A glutamate on a loop between two helices marked the centre of the binding site, with a phenylalanine beside it and a lysine two residues along. It belonged to the target, a DUF1871 family protein from Staphylococcaceae, and the binder was an antibody Fv.

Target sequence: MAEMEKNEVNIALYQLLADWNPMHFEDKTMGDAEVYEMMDAVHQIDDVNELARKFQSIFQYSFEEKLAIEDCQKKANEALSLEGTCGL

Starting design: VH: EVQLVQSGAEVKKPGASVKVSCKASGYTFTDYVMHWVRQAPGQGLEWIGGIIPKIGEAKYRQKFQGRVTMTADTSTSTVYMELSSLRSEDTAVYYCARGGDVSRDGIGFGALGVWGQGTLVTVSS VL: DVQVTQSPSSLSASVGDRVTITCRSSQSATDDDGDTGLSWYLHKPGKAPQLLIYEASNLYSGVPDRFSGSGSGTDFTLTISSLQPEDFATYYCMQSLGMLRTFGQGTKVEIK

In silico complex, binder last:
Amino acid sequence: MAEMEKNEVNIALYQLLADWNPMHFEDKTMGDAEVYEMMDAVHQIDDVNELARKFQSIFQYSFEEKLAIEDCQKKANEALSLEGTCGL
Amino acid sequence: EVQLVQSGAEVKKPGASVKVSCKASGYTFTDYVMHWVRQAPGQGLEWIGGIIPKIGEAKYRQKFQGRVTMTADTSTSTVYMELSSLRSEDTAVYYCARGGDVSRDGIGFGALGVWGQGTLVTVSS
Amino acid sequence: DVQVTQSPSSLSASVGDRVTITCRSSQSATDDDGDTGLSWYLHKPGKAPQLLIYEASNLYSGVPDRFSGSGSGTDFTLTISSLQPEDFATYYCMQSLGMLRTFGQGTKVEIK
Repeated sequence: MAEMEKNEVNIALYQLLADWNPMHFEDKTMGDAEVYEMMDAVHQIDDVNELARKFQSIFQYSFEEKLAIEDCQKKANEALSLEGTCGL
Repeated sequence: EVQLVQSGAEVKKPGASVKVSCKASGYTFTDYVMHWVRQAPGQGLEWIGGIIPKIGEAKYRQKFQGRVTMTADTSTSTVYMELSSLRSEDTAVYYCARGGDVSRDGIGFGALGVWGQGTLVTVSS
Repeated sequence: DVQVTQSPSSLSASVGDRVTITCRSSQSATDDDGDTGLSWYLHKPGKAPQLLIYEASNLYSGVPDRFSGSGSGTDFTLTISSLQPEDFATYYCMQSLGMLRTFGQGTKVEIK
């Protein structure tokens, strides 16, 4: 009895991360490459602080813009909670 | 192999404009900021500005604001820097350089690891 | 409005000498997260600059291990443990802040 299938989790994860839009793009799809990188990171990193630093680095690498670590921690928690519904 | 290949030398008169190109290869062009740095004869390295190719947004050193324009053409993986209202003190070698460092496992924080060969721009009457 | 100053402006040394170059910034290059936007470059006439050290102390790939960097905050040092003939060059530190880049004025190293 799965709470949510992997495909449904990935759709929800994309929505969560794309809606975050920390660069404030008028067209949110301009950040899609970074959203997919963050989704990959969520699947590989289960420590919230490590994941938050990874989110920070993704944007710093692409845009040379350093996101506040607190904002990255909040989003990382939300993303890990979403992924956890698949495993429980 | 990551490469940045710049356009050839230019000779210009004061008041003219110059547009230098920088063609990237060997990596995903839109994933990195491209920077421009110059060195005038007998002077040190001077940062001019940078452009985010994916979105076309650029930032410039205040001293160049209003005279420099950076653009990117993602279809040809090429960045351009145009400098207008040229003066003799704009005589310099102009370099493009890529931000980030793909050879590092993680963030190459703030470094410029890949450089073009340079383009000499001479401004003389 | 970051100011970056290197010392000395020039020096002469013999092959085998230990060389030390300092870089001082008017603002901390180390941020609240502990990340340091300070890198070192070698520049020879007629060639593009070459990255030596990134994030104050990390050796860039392919750079000989006689080069090392240290420091944090506002004060940084590049050390060449045993100077080689090919190390004749001008050396630059650069501070980064977001997209902004500020070079030091350079240190010319001449081999006797």

Nothing was measured in a lab: structures and outcomes alike came from computer prediction. Binder residues carry HC or LC, for heavy or light chain, while unprefixed residues are the target's. Numbering is sequential along each chain.

At the start, that glutamate, E64, formed a hydrogen bond with HC H35 and a salt bridge with LC R101. HC V33 and HC I52 lay against F63, while three aspartates in CDR-L1 paired with K66. This design was the first reference, the best so far against which a mutant was judged.

The first mutant combined HC G99R with LC D32S. The glycine, in CDR-H3, had only grazed E64, and the CDR-L1 aspartate had no lasting contact. Predicted affinity increased, and the mutant became the reference. HC R99 formed a salt bridge with E64 and leaned on Y61, while LC M99 gained a backbone hydrogen bond to E64. LC S32 found no partner. A second positive charge beside the glutamate probably helped, although the two changes were not tested apart.

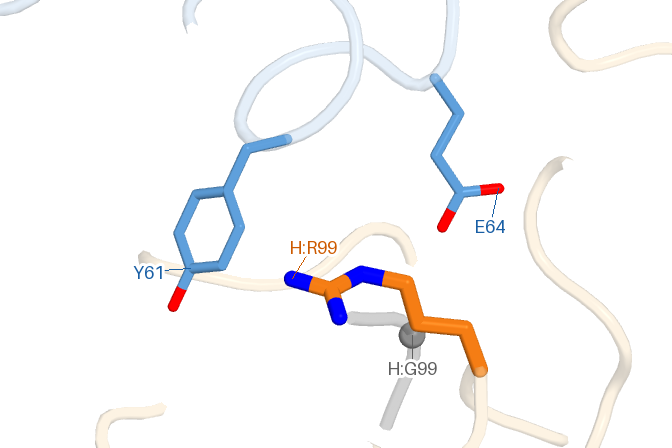
HC G99R near Y61 and E64, with the old side chain gray, the new one orange and target residues blue. Only one of the repeated predictions is pictured each time, with dashes for its possible hydrogen bonds; only those that persist from model to model count as bonds in the text.

Next came HC F109L and LC D33L. The CDR-H3 phenylalanine had rested on Q60 and K66; the CDR-L1 aspartate had salt bridges to R53 and K66 and a hydrogen bond to Q56. This mutant was expected to bind more tightly than the reference, and both changes were kept. HC L109 touched the same residues as before, whereas LC L33 traded its polar bonds for packing against R53 and I69. Exposed salt bridges compete with water, so a fitting nonpolar contact may have been worth more.

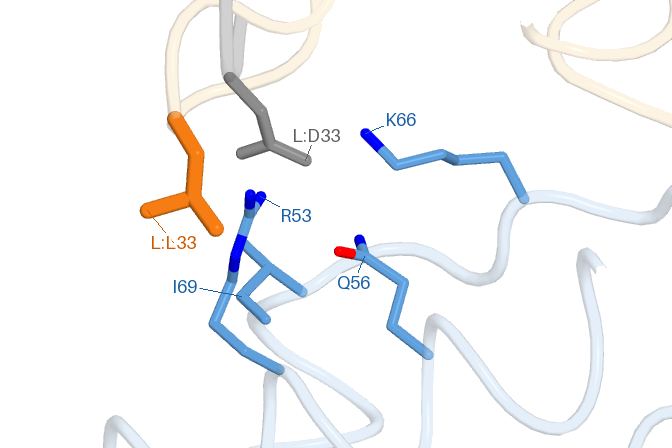
LC D33L among target residues R53, Q56, K66 and I69.

HC S103D and HC I107L both fell in CDR-H3, where the serine had no steady partner and the isoleucine touched Q60. Modelled binding was about level with the reference, which stayed in place. HC D103 also made no lasting contact, and HC L107 settled against Y61 instead of Q60, perhaps exchanging one modest contact for another.

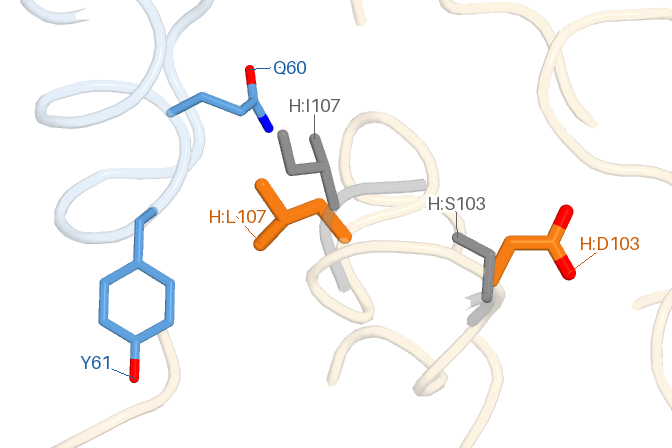
HC I107L and HC S103D with target residues Q60 and Y61.

HC I107S was paired with LC L97A. The isoleucine had met Q60, while the CDR-L3 leucine lay against K66 and shared a backbone hydrogen bond with it. In the prediction, the pair appeared to compromise binding severely and was dropped. Neither smaller residue held a contact, and HC R99 lost its salt bridge to E64. Alanine can make the same backbone bond as leucine, so the larger side chains may have been holding their loops in position.

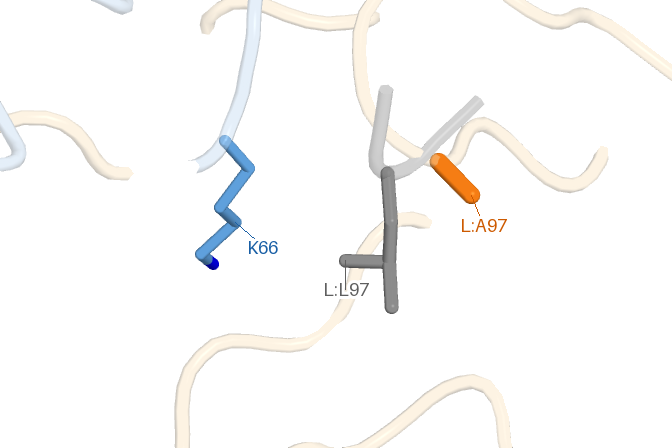
LC L97A beside target residue K66.

The next mutant joined HC V33I to HC S103D. The CDR-H1 valine had sat against F63 and E64, and the serine had no stable contact. The predicted grip was tighter than before, making this the new reference. HC I33 touched the same two residues and HC D103 remained free, so the contacts did not explain the gain. Isoleucine's extra carbon may have filled the space better, but that change was never tried alone.

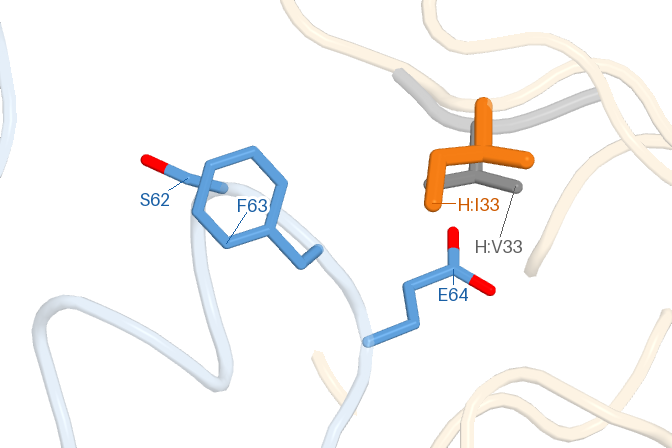
HC V33I with target residues S62, F63 and E64.

LC L33D was then combined with LC M99I. The leucine had rested on I69, and the CDR-L3 methionine had used its backbone to hydrogen-bond with E64 and E65. Computed affinity decreased sharply, and the reference stood. LC D33 recovered its polar bonds to R53, Q56 and K66, but LC I99 only brushed E65, and LC L97 lost its backbone bond to K66. The restored salt bridges apparently could not offset the loosened pairing between CDR-L3 and the target loop.

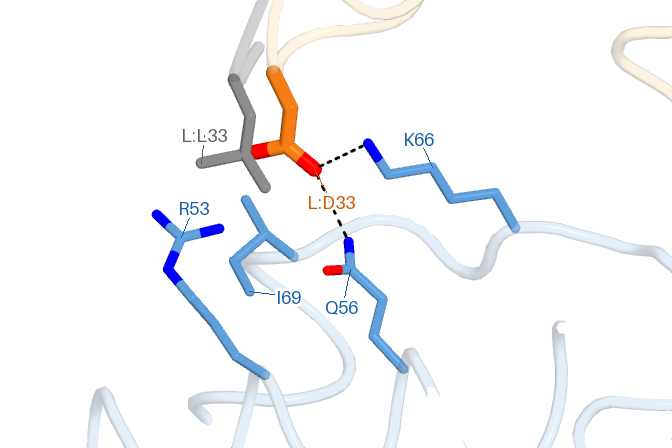
LC L33D with target residues R53, Q56, K66 and I69.

Another mutant carried HC I33V and HC K54R. The isoleucine had contacted F63 and E64, and the CDR-H2 lysine had a salt bridge to E34. It was expected to bind less tightly than the reference and was set aside. HC V33 kept both contacts, and HC R54 kept the bridge while also reaching M30 and F63. However, the binder shifted, parting HC E57 from F25 and M30, and HC K59 from the M23 backbone. Those losses may have outweighed the additions.

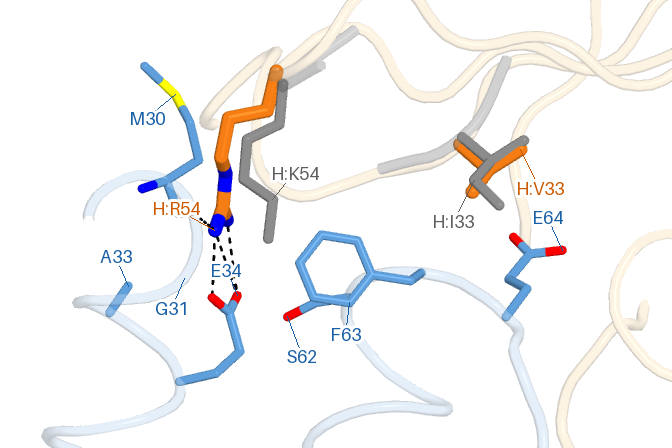
HC K54R and HC I33V near target residues M30, E34, F63 and E64, with the old binder laid onto the new pose.

HC I107P and LC M99I altered the residue touching Q60 and the one bonded through its backbone to E64 and E65. Predicted binding marked a step back from the reference, so neither was kept. HC P107 and LC I99 preserved all those contacts, leaving no visible cause. Proline and beta-branched isoleucine both restrict the backbone, so loop strain was one possibility.

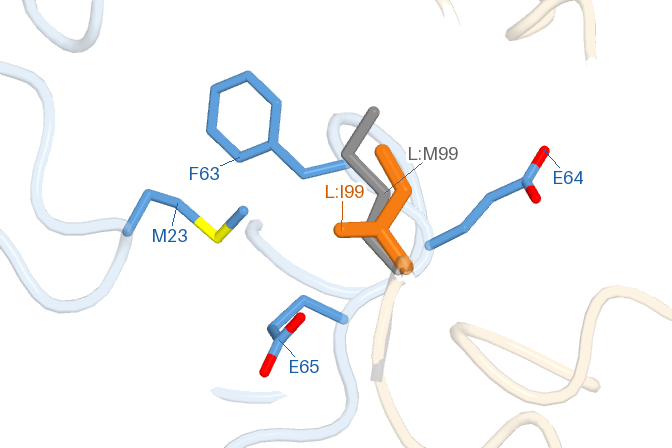
LC M99I with target residues M23, F63, E64 and E65.

HC H35N and HC K54Y replaced the CDR-H1 histidine bonded to E64 and the lysine paired with E34. Together they appeared to weaken modelled binding and were discarded. HC N35 made no steady contact, and HC Y54 offered E34 a hydrogen bond in place of a salt bridge. Asparagine was probably too short to reach its glutamate, and tyrosine lacked the complementary charge.

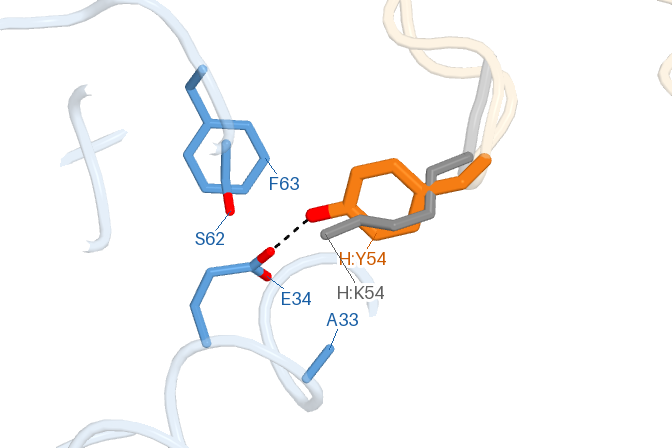
HC K54Y near target residues A33, E34, S62 and F63.

HC I52T came with LC L33W. The CDR-H2 isoleucine had nestled against F25 and F63, and the leucine against I69. The computed grip was far looser than before, and the reference held. HC T52 retained only F63, LC W33 spread across N49, R53 and I69, and LC M99 lost its backbone bond to E64. Polar threonine likely suited the aromatic patch poorly, while the bulky tryptophan may have displaced the light chain loops.

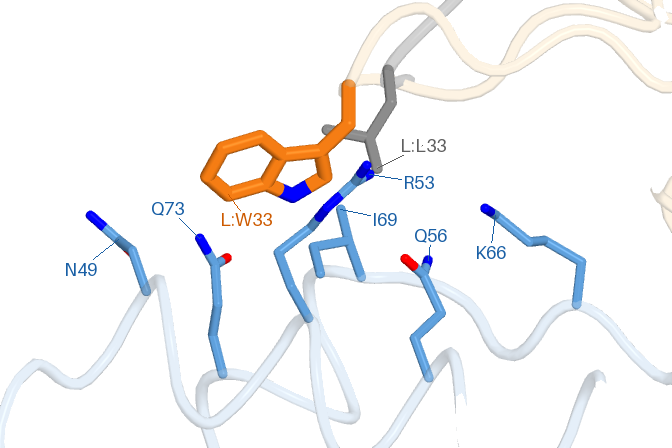
LC L33W amid target residues including N49, R53 and I69.

HC E57A and LC S32Y followed. The CDR-H2 glutamate had lain across F25 and M30, and in this reference the serine had a hydrogen bond to E70. Predicted affinity fell steeply, and neither change was carried forward. HC A57 scarcely reached M30, LC Y32 lay on I69 without the E70 bond, and HC K59 let go of M23. Losing contacts at both flanks of the site plausibly explained the drop.

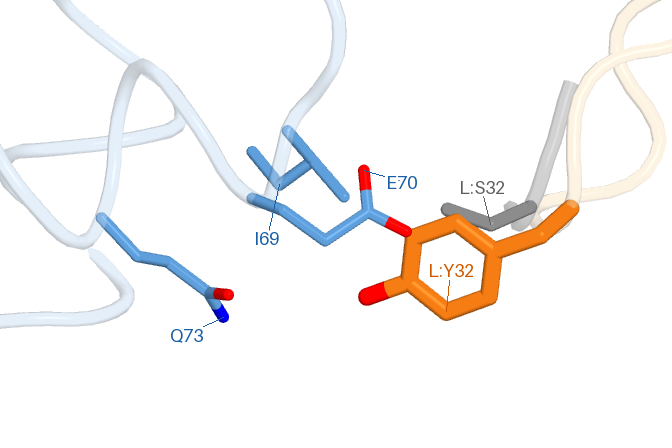
LC S32Y beside target residues I69, E70 and Q73.

HC I107G and LC L33D removed the nonpolar side chains facing Q60 and I69, respectively. This mutant was expected to hold the target less tightly than the reference and was not adopted. HC G107 lost touch with the target, while LC D33 still met I69 and regained its bonds to R53, Q56 and K66. A floppier CDR-H3, or the cost of stripping water from the aspartate, could have been responsible.

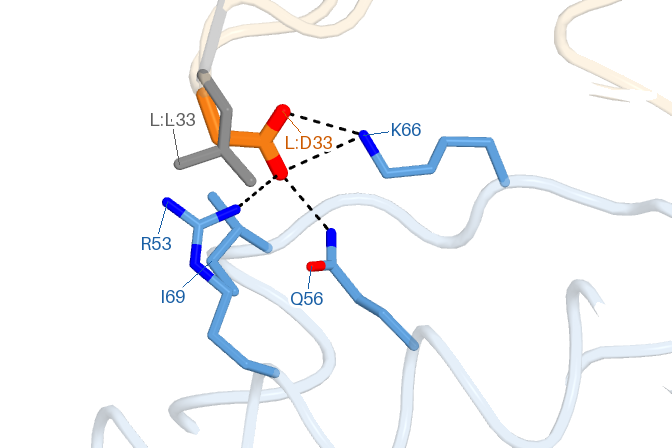
LC L33D facing target residues R53, Q56, K66 and I69.

LC S32Q and LC M99N exchanged the serine bonded to E70 and the methionine whose backbone engaged E64 and E65. The prediction was a large regression from the reference, which was retained. LC Q32 merely leaned on I69 and LC N99 on E65, with their hydrogen bonds gone, and LC L97 lost its backbone bond to K66. Both new residues could form hydrogen bonds, suggesting that geometry mattered more here than polarity.

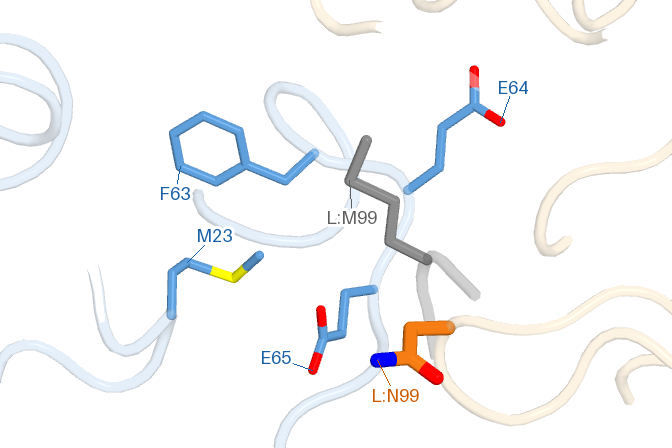
LC M99N near target residues M23, F63, E64 and E65.

HC K54L accompanied LC L33I. The lysine had formed a salt bridge with E34, and the leucine had lain against I69. In the model, these changes appeared to reduce binding, so the reference remained. HC L54 found no lasting partner, while LC I33 touched both R53 and I69. Leucine cannot pair with a glutamate's charge, and the missing bridge probably cost more than the added R53 contact returned.

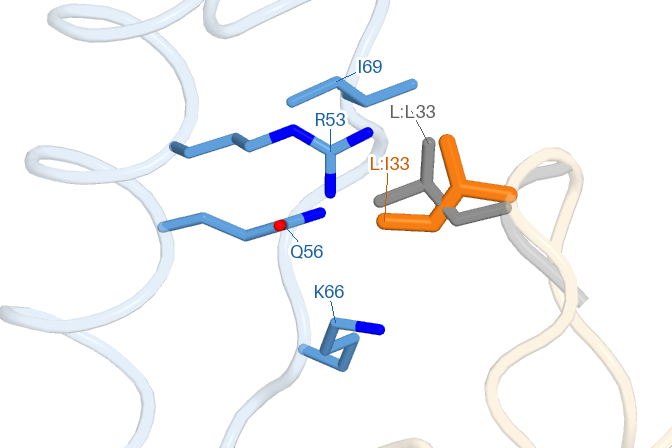
LC L33I with target residues R53, Q56, K66 and I69.

HC I33A was tried with LC S32D, at positions that had contacted F63 and E64 in the first case and E70 in the second. The predicted grip was much looser than before, and the pair was left behind. HC A33 no longer reached F63, LC D32 had no partner, and the binder shifted, breaking the contacts of HC E57 and HC K59. Alanine may have left a gap, and E70 may have repelled the aspartate.

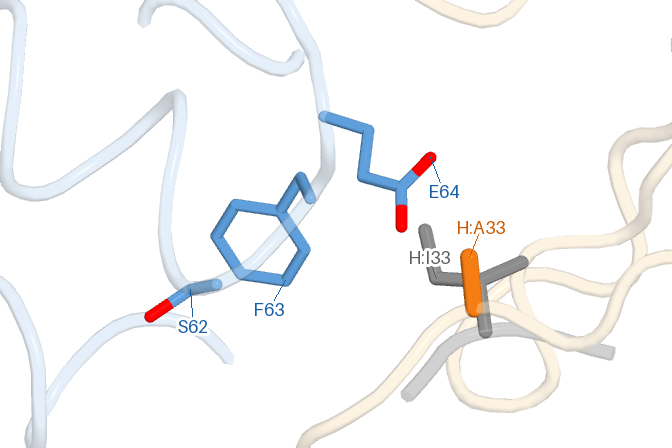
HC I33A beside target residues S62, F63 and E64.

HC I107P was combined with LC L33D, where the isoleucine had touched Q60 and the leucine I69. Computed affinity decreased, and the reference was kept. HC P107 still met Q60, and LC D33 stayed on I69 while bonding to R53, Q56 and K66, but HC K59 lost its bond to the M23 backbone. The extra polar bonds may not have repaid that loss and the cost of partly burying a charge.

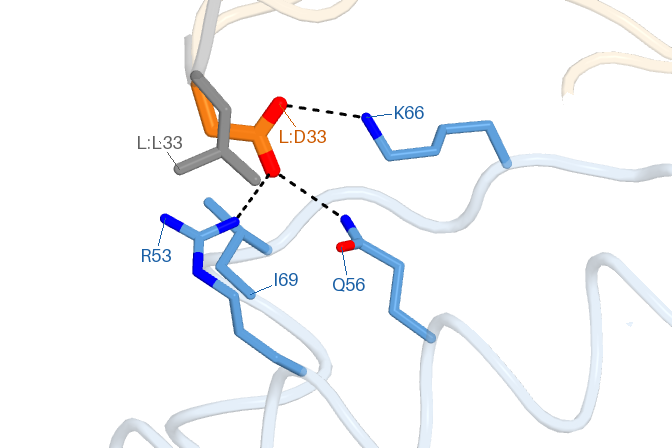
LC L33D near target residues R53, Q56, K66 and I69.

The best design overall was the mutant that introduced HC V33I and HC S103D, on top of HC G99R, HC F109L, LC D32S and LC D33L. It was predicted to bind far better than the starting design, and its interface was modelled with confidence.

Final design: VH: EVQLVQSGAEVKKPGASVKVSCKASGYTFTDYIMHWVRQAPGQGLEWIGGIIPKIGEAKYRQKFQGRVTMTADTSTSTVYMELSSLRSEDTAVYYCARRGDVDRDGIGLGALGVWGQGTLVTVSS VL: DVQVTQSPSSLSASVGDRVTITCRSSQSATDSLGDTGLSWYLHKPGKAPQLLIYEASNLYSGVPDRFSGSGSGTDFTLTISSLQPEDFATYYCMQSLGMLRTFGQGTKVEIK

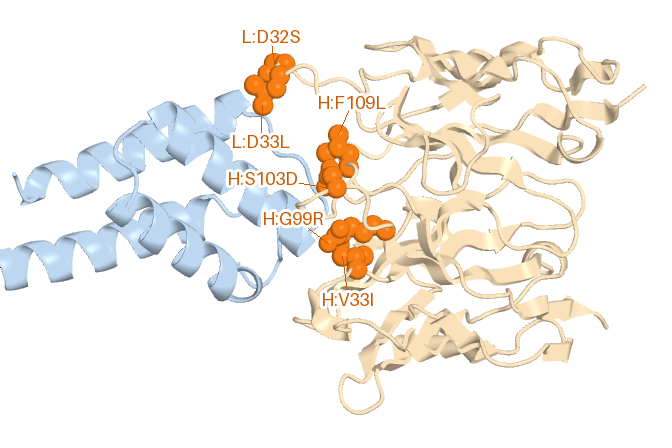
The whole final complex, with the target pale blue, the binder pale orange and the side chains that differ from the start as orange spheres.

The predictions favored a binder that surrounded E64 with positive charges and hydrogen bond donors: HC R99, LC R101 and HC H35. Along the same target loop, LC L97 and LC M99 supplied backbone hydrogen bonds, while LC D31 and LC D35 paired with K66. The nonpolar patch of F25, M30 and F63 was suited by isoleucines at HC 33, 52 and 55, with HC E57 lying alongside. Around the rim, the preferred side chains were lysine at HC 54 for E34, a small serine at LC 32 for E70, leucine at LC 33 for I69, and aliphatic residues at HC 107 and 109 for Q60 and K66.

Because changes came in pairs, the lessons on what to avoid were less certain for any one position. Predicted binding fell in mutants that shrank the packing side chains, replaced HC K54 or LC M99, put a larger or acidic residue at LC 32, or placed aspartate or tryptophan at LC 33. Several of these gained contacts locally while losing others across the site, so the predictions favored preserving the fit of the whole interface over adding bonds at a single residue.